# A nanobody against the strand-and-loop face of a DUF2283 protein

The binder covers a patch of β-strands and an adjoining glycine-containing loop on the DUF2283 domain-containing protein from Ignisphaera aggregans. The structures here are computed, and every statement about binding is a prediction from a modeled interface, with nothing measured.

Target: MVNISITKISKNNDHYTVKLELTLMDSTICLNIDNVPRAVHSVEAKLRNNILYIDLIDEYGKGFASCVIDLSHIHKKCLYCRSLTIPSQ

Starting nanobody: QVQLQESGGGLVQPGGSLRLSCAASGFTISDNIMRWYRQAPGEEREFVAFIIAIDGSTNYADSVKGRFTISRDNGKNTLYLQMNSLKPEDTAVYFCVANLSAFEESWGQGTQVTVSS

A model of the two together, with the target as the first chain:
Amino acid sequence: MVNISITKISKNNDHYTVKLELTLMDSTICLNIDNVPRAVHSVEAKLRNNILYIDLIDEYGKGFASCVIDLSHIHKKCLYCRSLTIPSQ
Amino acid sequence: QVQLQESGGGLVQPGGSLRLSCAASGFTISDNIMRWYRQAPGEEREFVAFIIAIDGSTNYADSVKGRFTISRDNGKNTLYLQMNSLKPEDTAVYFCVANLSAFEESWGQGTQVTVSS
């Protein structure tokens, strides 16, 4: 079971940085997502086969960006989203 | 195959209440973000409410806050919209919407709600 929450949202000119906290069992991991094109209202997360799927959700409940993170070999307390996927439109 | 079927619409007097239902098949409601939208004649579709899957938190349009409640019954795989203190301005076709992925959504056919004296 994974729990995820937004701990900080920062705006820098035309983009946002989102900091998240993940709770996996009793371990806490931070996740940073840069170059976010719109304000994040909520996040959705699913864990499947040690792969974390994160969706960034606007104020209308619509997903506008996603990030996929492999958790199989975590050696760091903080992770970064290497590639933020943004749908056309 | 993914399907969403709304029901529970009808004619109601101002100040009245209705509960809309959206029965889902082909996917699990509790695994997905679910939303309600509405469209009045001659207008664009308007956001009403959503509920996210991971913790069940909700958001509402300002025009319905305090009067409408989004909820789900995971055992019945059904989404609800409880509408109280209805106003003529709430007259619209109400649509159930499911986020199947970050980039894919499915819409129901809609149910008509008419608030008139």

Numbering runs sequentially along each chain and follows no antibody scheme. At the start, the binder's CDR2 meets the target strand around E44. Binder R35, F47, F50 and N99 gather around the target loop from E59 to K62, while binder F103 rests on target T85 and P87. Each variant is made from the incumbent, the best design so far, and compared with it.

## The loop around target G61

The first variant combines N32Q, I33T and R35N in CDR1, and it underperforms badly in silico. In the incumbent, N32 only grazes target K46, I33 lies against target E44 and I57, and R35 runs along target G61 and K62. Shorter polar side chains at 33 and 35 could give up that packing, but the model finds no reliable pose and the replacements cannot be judged separately.

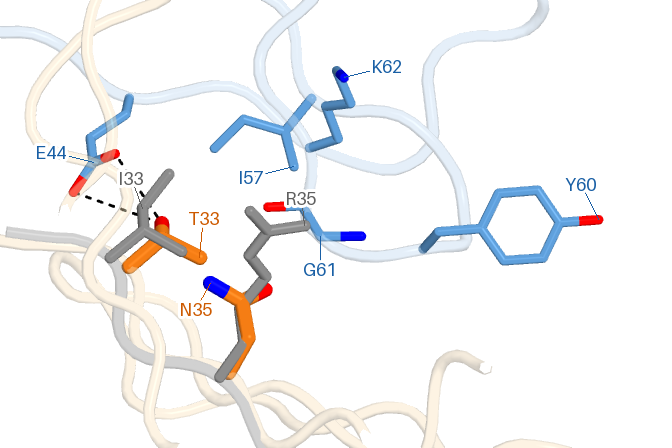
I33T and R35N near target E44, I57 and Y60 to K62, with old side chains gray, new ones orange and target residues blue. Each close-up shows one of several predicted models, with close polar atoms joined by dashes; the text goes by what most predictions agree on, which may be fewer bonds.

With R35K in CDR1, F50W in CDR2 and A102L in CDR3, predicted affinity is far lower. Lysine keeps the charge of R35 but lacks its flat guanidinium group. Tryptophan enlarges a ring that sits on target E59, Y60 and G61, and leucine adds bulk where A102 brushes target D55, G63 and S66. No dependable pose emerges to show which matters.

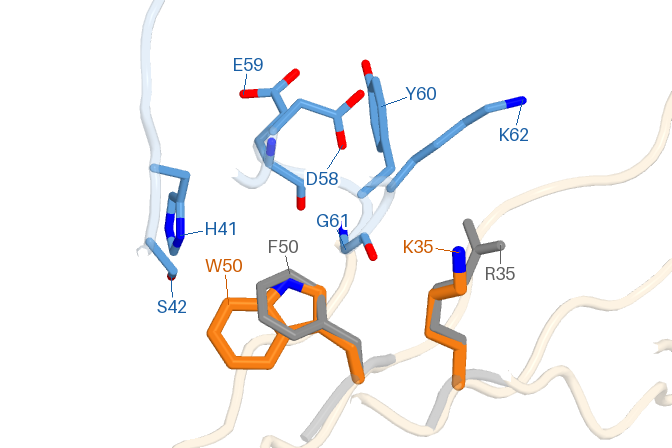
F50W and R35K laid onto the earlier design's pose, near target H41, S42 and D58 to K62.

A variant carrying D31T and R35Y in CDR1 and N59I in CDR2 is much less likely to bind, by the model. Previously, D31 forms a backbone hydrogen bond with target K46, while N59 touches target H41 and hydrogen-bonds to the backbone of target E59. Isoleucine has no side-chain group for that bond, but the pose is uncertain and R35 changes too.

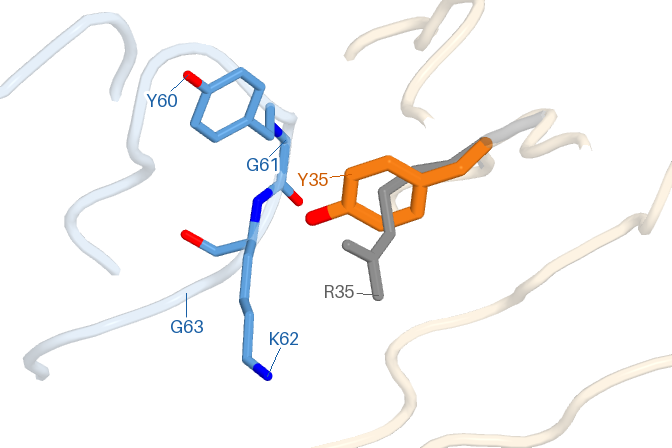
R35Y laid onto the earlier design's pose, near target Y60 to G63.

## CDR2 and its neighbors on the strand and loop

I54H, in CDR2, is computed to be unfavorable. Isoleucine packs against target E44 and A45 and makes a backbone hydrogen bond to E44. Histidine still hydrogen-bonds to E44 but loses the packing, which suggests that nonpolar contact matters here.

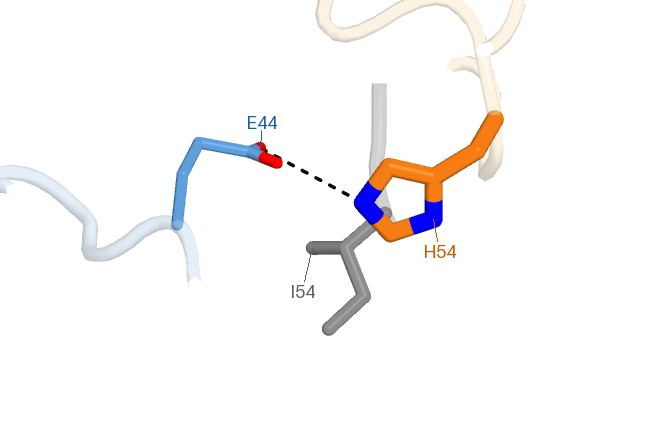
I54H beside target E44, with the old binder laid onto the new pose.

F50M alone lowers predicted affinity sharply. The phenylalanine covers target E59 to G61, whereas methionine yields no trustworthy pose. Both are hydrophobic, so the loop may need a flat, rigid ring to rest on.

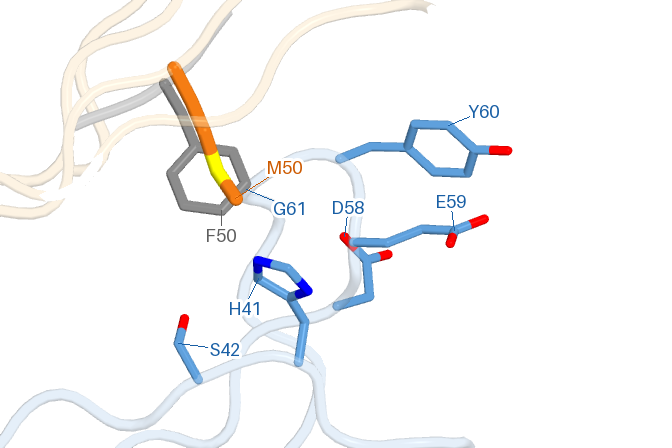
F50M near target H41, S42 and D58 to G61.

On its own, R35Y underperforms by a wide margin in silico. The arginine's contact with target G61 and K62 gives way to an unsettled pose. This replacement suffices for a large predicted loss, perhaps because a stiff ring cannot follow the loop as a long, flexible side chain can.

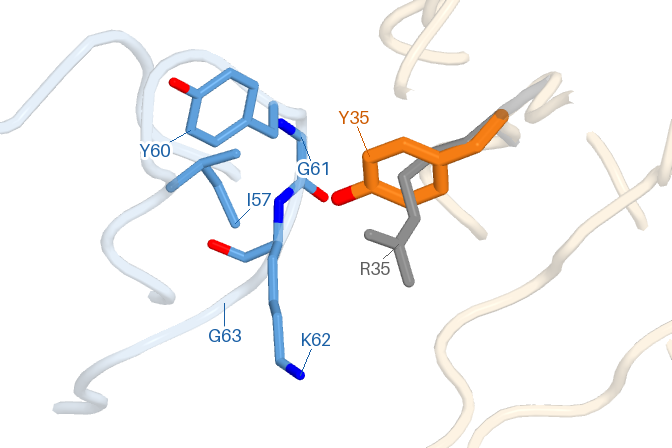
R35Y laid onto the earlier design's pose, near target I57 and Y60 to G63.

The model rates F50V as far less likely to bind and cannot place it with confidence. Valine is probably too short to span target E59 to G61. Like methionine, it suggests that hydrophobicity alone cannot stand in for the ring.

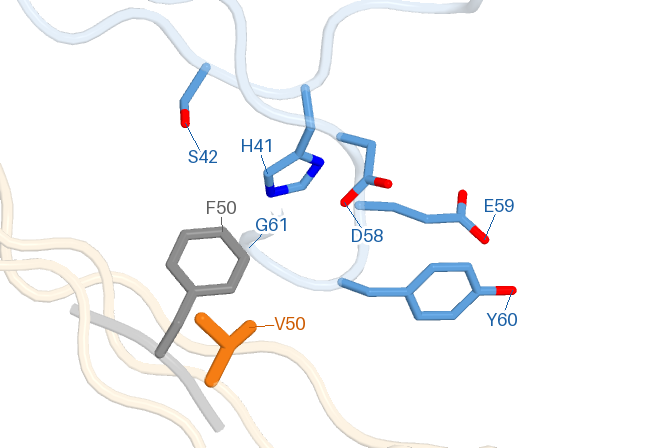
F50V near target H41, S42 and D58 to G61.

I52L, in CDR2, outperforms the incumbent in silico and takes its place. Isoleucine touches target S42, and leucine keeps that contact while also reaching E44. Moving the branch one carbon outward seems to suit the strand surface better at the same volume.

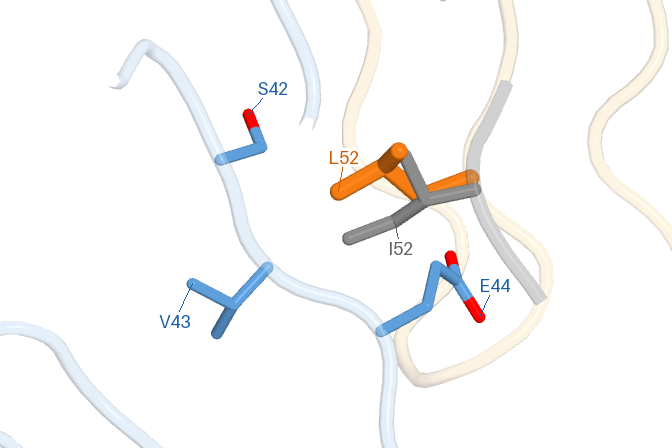
I52L beside target S42, V43 and E44.

Together, R35S in CDR1, A53V in CDR2 and A102L in CDR3 are computed to be strongly unfavorable. Serine is much shorter than the arginine lying on target G61. Valine adds bulk where A53 bonds through its backbone to target E44, as does leucine where A102 skims target D55 and G63. Without a credible pose, the cause stays unresolved.

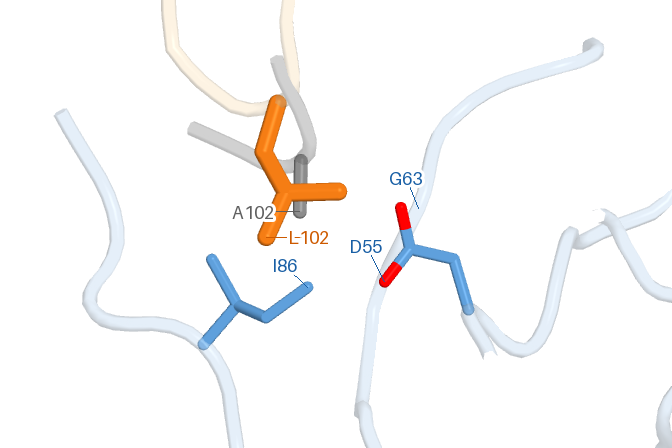
A102L near target D55, G63 and I86.

For A53L alone, predicted affinity falls steeply. Alanine's backbone hydrogen bond to target E44 holds CDR2 close to the strand, and the leucine variant has no convincing pose. A larger side chain may be hard to accommodate at such close range.

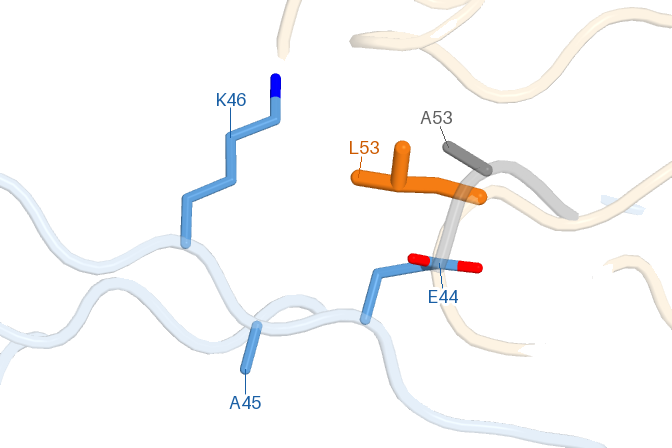
A53L beside target E44, A45 and K46.

I33V, in CDR1, is more likely to bind, by the model, and joins L52 in the incumbent. Valine keeps the packing on target E44 and gives up that on I57. A lost contact does not explain a gain, though the smaller branched side chain may fit more easily.

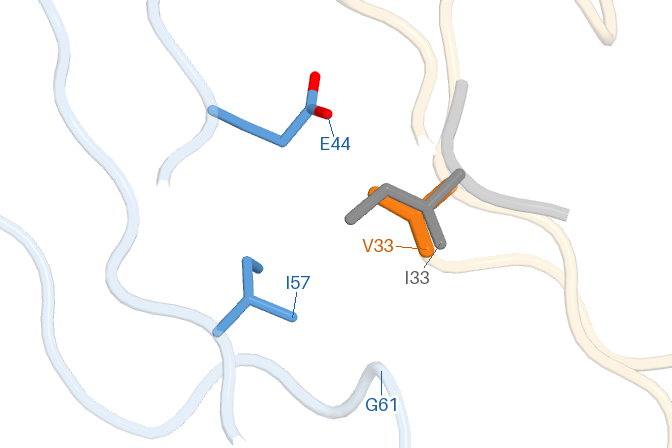
I33V near target E44, I57 and G61.

## The rim and CDR3

Replacing the binder's own D55 in CDR2, D55N leaves predicted affinity about level and is not kept. Neither side chain makes lasting contact with the target, so the charge here appears to matter little.

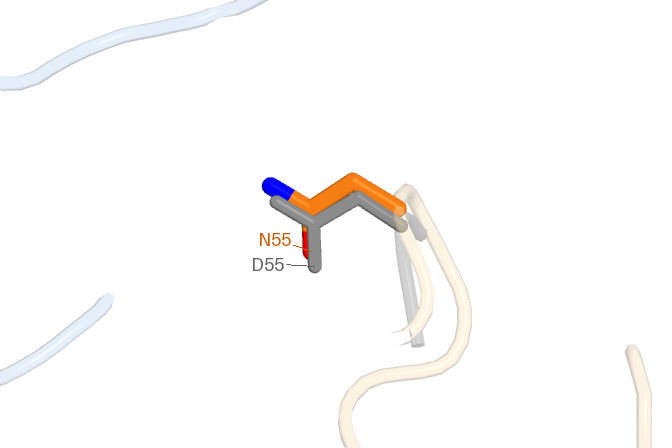
Binder D55N, with no target residue close enough to draw.

S101T, in CDR3, performs about as well as the incumbent in silico and is set aside. Neither serine nor threonine steadily engages the target, leaving the added methyl group little to act on.

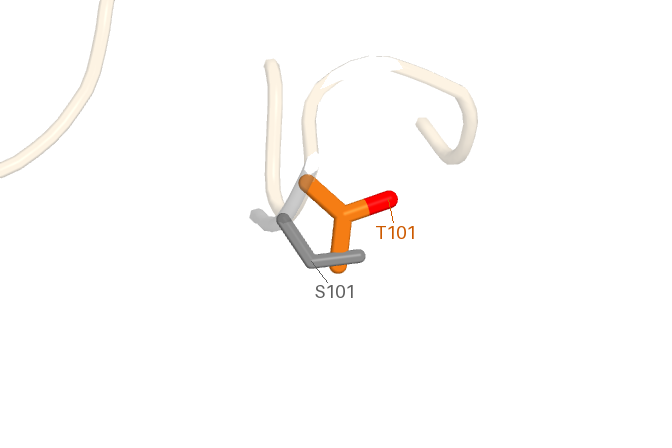
S101T, with no target residue within drawing range.

N99Y, also in CDR3, is computed to be highly unfavorable. Asparagine hydrogen-bonds to the backbone of target G61. Tyrosine instead bonds to target D55 and packs against it, I57 and G63. Binder E105 also loses its salt bridge to target K62, while binder R35 no longer sits near that lysine's like charge. The new packing and eased repulsion apparently fail to make up for the lost polar links to the loop.

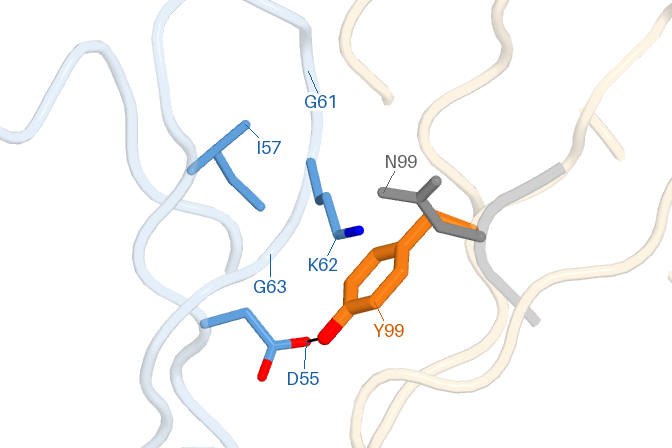
N99Y near target D55, I57 and G61 to G63.

Predicted affinity is higher with I29F and N32H in CDR1 plus D55N in CDR2, and all three enter the incumbent. None of these positions steadily touches the target before or after. Elsewhere, binder D31 trades its backbone bond with target K46 for a salt bridge to target R48, and binder L52 loses contact with target E44. The effect may be an indirect reshaping of CDR1. D55N was neutral alone, but no single replacement can be credited.

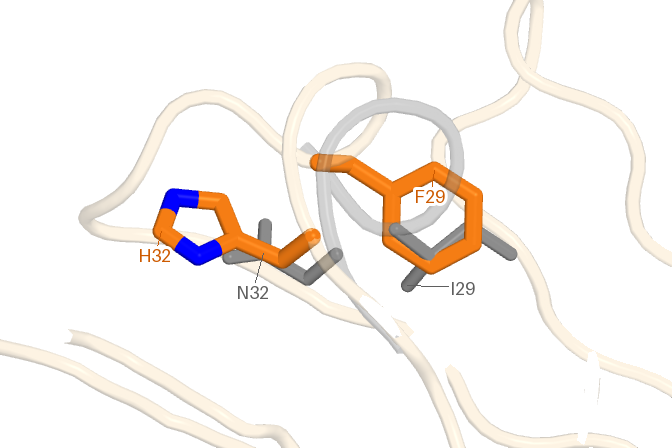
N32H and I29F, with no target residue near enough to draw.

## Contacts at target H41, P87 and E44

N59P, in CDR2, underperforms in silico. Proline still touches target H41 but loses the hydrogen bond to the target E59 backbone. Binder F50 exchanges contact with target E59 for I57, and binder Y37 gains a hydrogen bond to the target Y60 backbone. The cost could come from the lost bond or from proline's constraint on the binder's strand.

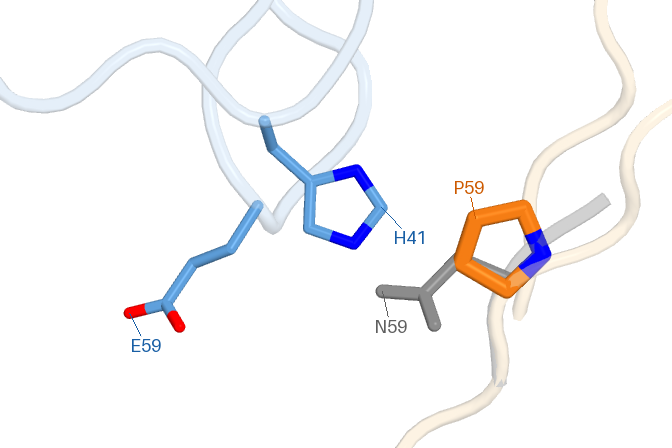
N59P beside target H41 and E59.

F103M, in CDR3, is computed to be roughly neutral, so phenylalanine stays. Its ring covers target G63 to A65 and T85 to P87. Methionine retains G63, A65 and P87 and adds S66, suggesting that this patch accepts more than one hydrophobic shape.

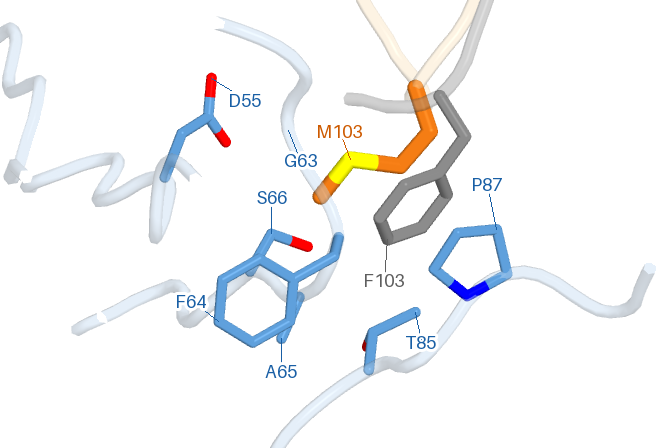
F103M near target D55, G63 to S66, T85 and P87.

The N59Y variant is about as likely to bind as the incumbent, by the model, and is not carried forward. Tyrosine keeps the contact with target H41 and drops the bond to target E59, while binder F50 leaves E59 for target H41 and I57. That bond therefore looks replaceable, and proline's penalty more likely reflects its shape or backbone effects.

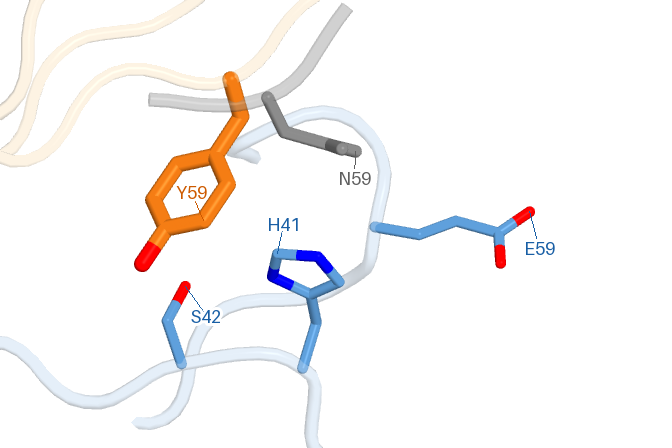
N59Y near target H41, S42 and E59.

A53F, in CDR2, gives a much lower predicted affinity. The backbone bond to target E44 survives, and the ring packs on target E44 and K46. Binder F50 also gains target H41, and binder L52 regains E44. These added contacts do not explain the loss, but as with leucine, bulk at 53 seems poorly tolerated.

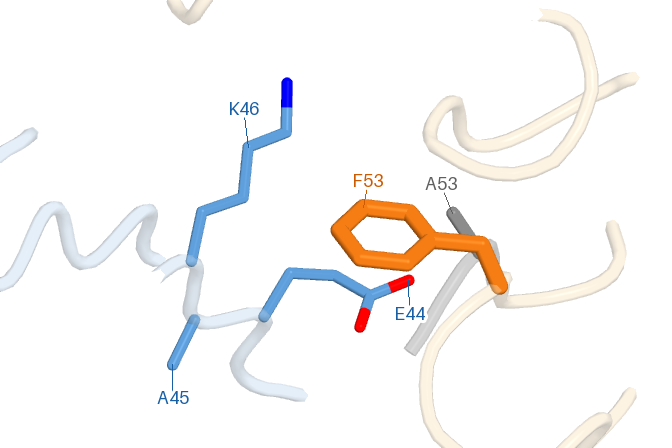
A53F beside target E44, A45 and K46.

## What the target asks of a binder

The best design carries I29F, N32H, I33V, I52L and D55N. It far outperforms the starting nanobody in silico, with a moderately confident predicted interface.

Final nanobody: QVQLQESGGGLVQPGGSLRLSCAASGFTFSDHVMRWYRQAPGEEREFVAFILAINGSTNYADSVKGRFTISRDNGKNTLYLQMNSLKPEDTAVYFCVANLSAFEESWGQGTQVTVSS

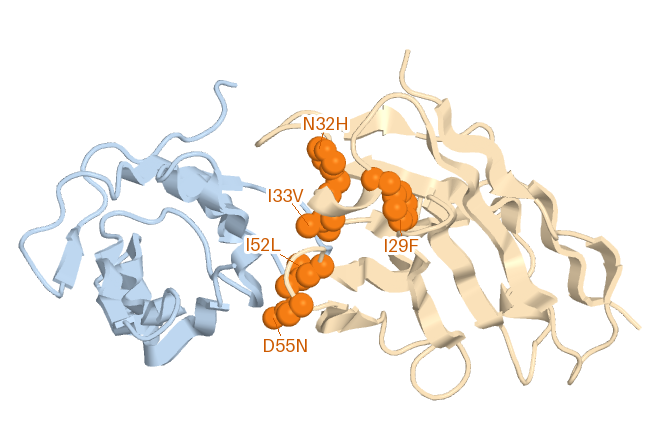
The final complex, with the target pale blue, the binder pale orange and side chains that differ from the start as orange spheres.

On the target loop from E59 to K62, the predictions favor a binder with arginine at 35, phenylalanine at 50 and asparagine at 99 bonding to the G61 backbone. Along the target strand around E44, they favor valine at 33, leucine at 52, a small alanine at 53 and a nonpolar isoleucine at 54, with the backbones of 53 and 54 bonding to E44. The best model also pairs binder D31 with target R48, alongside F29 and H32, whose individual roles remain unresolved.

Binder position 103 accepts phenylalanine or methionine, 59 accepts asparagine or tyrosine, and conservative replacements at 55 and 101 change little. The predictions disfavor bulk at 53, loss of the ring at 50, tyrosine at 35 or 99, histidine at 54 and proline at 59. They reward a close fit to the strand and loop more consistently than added contact.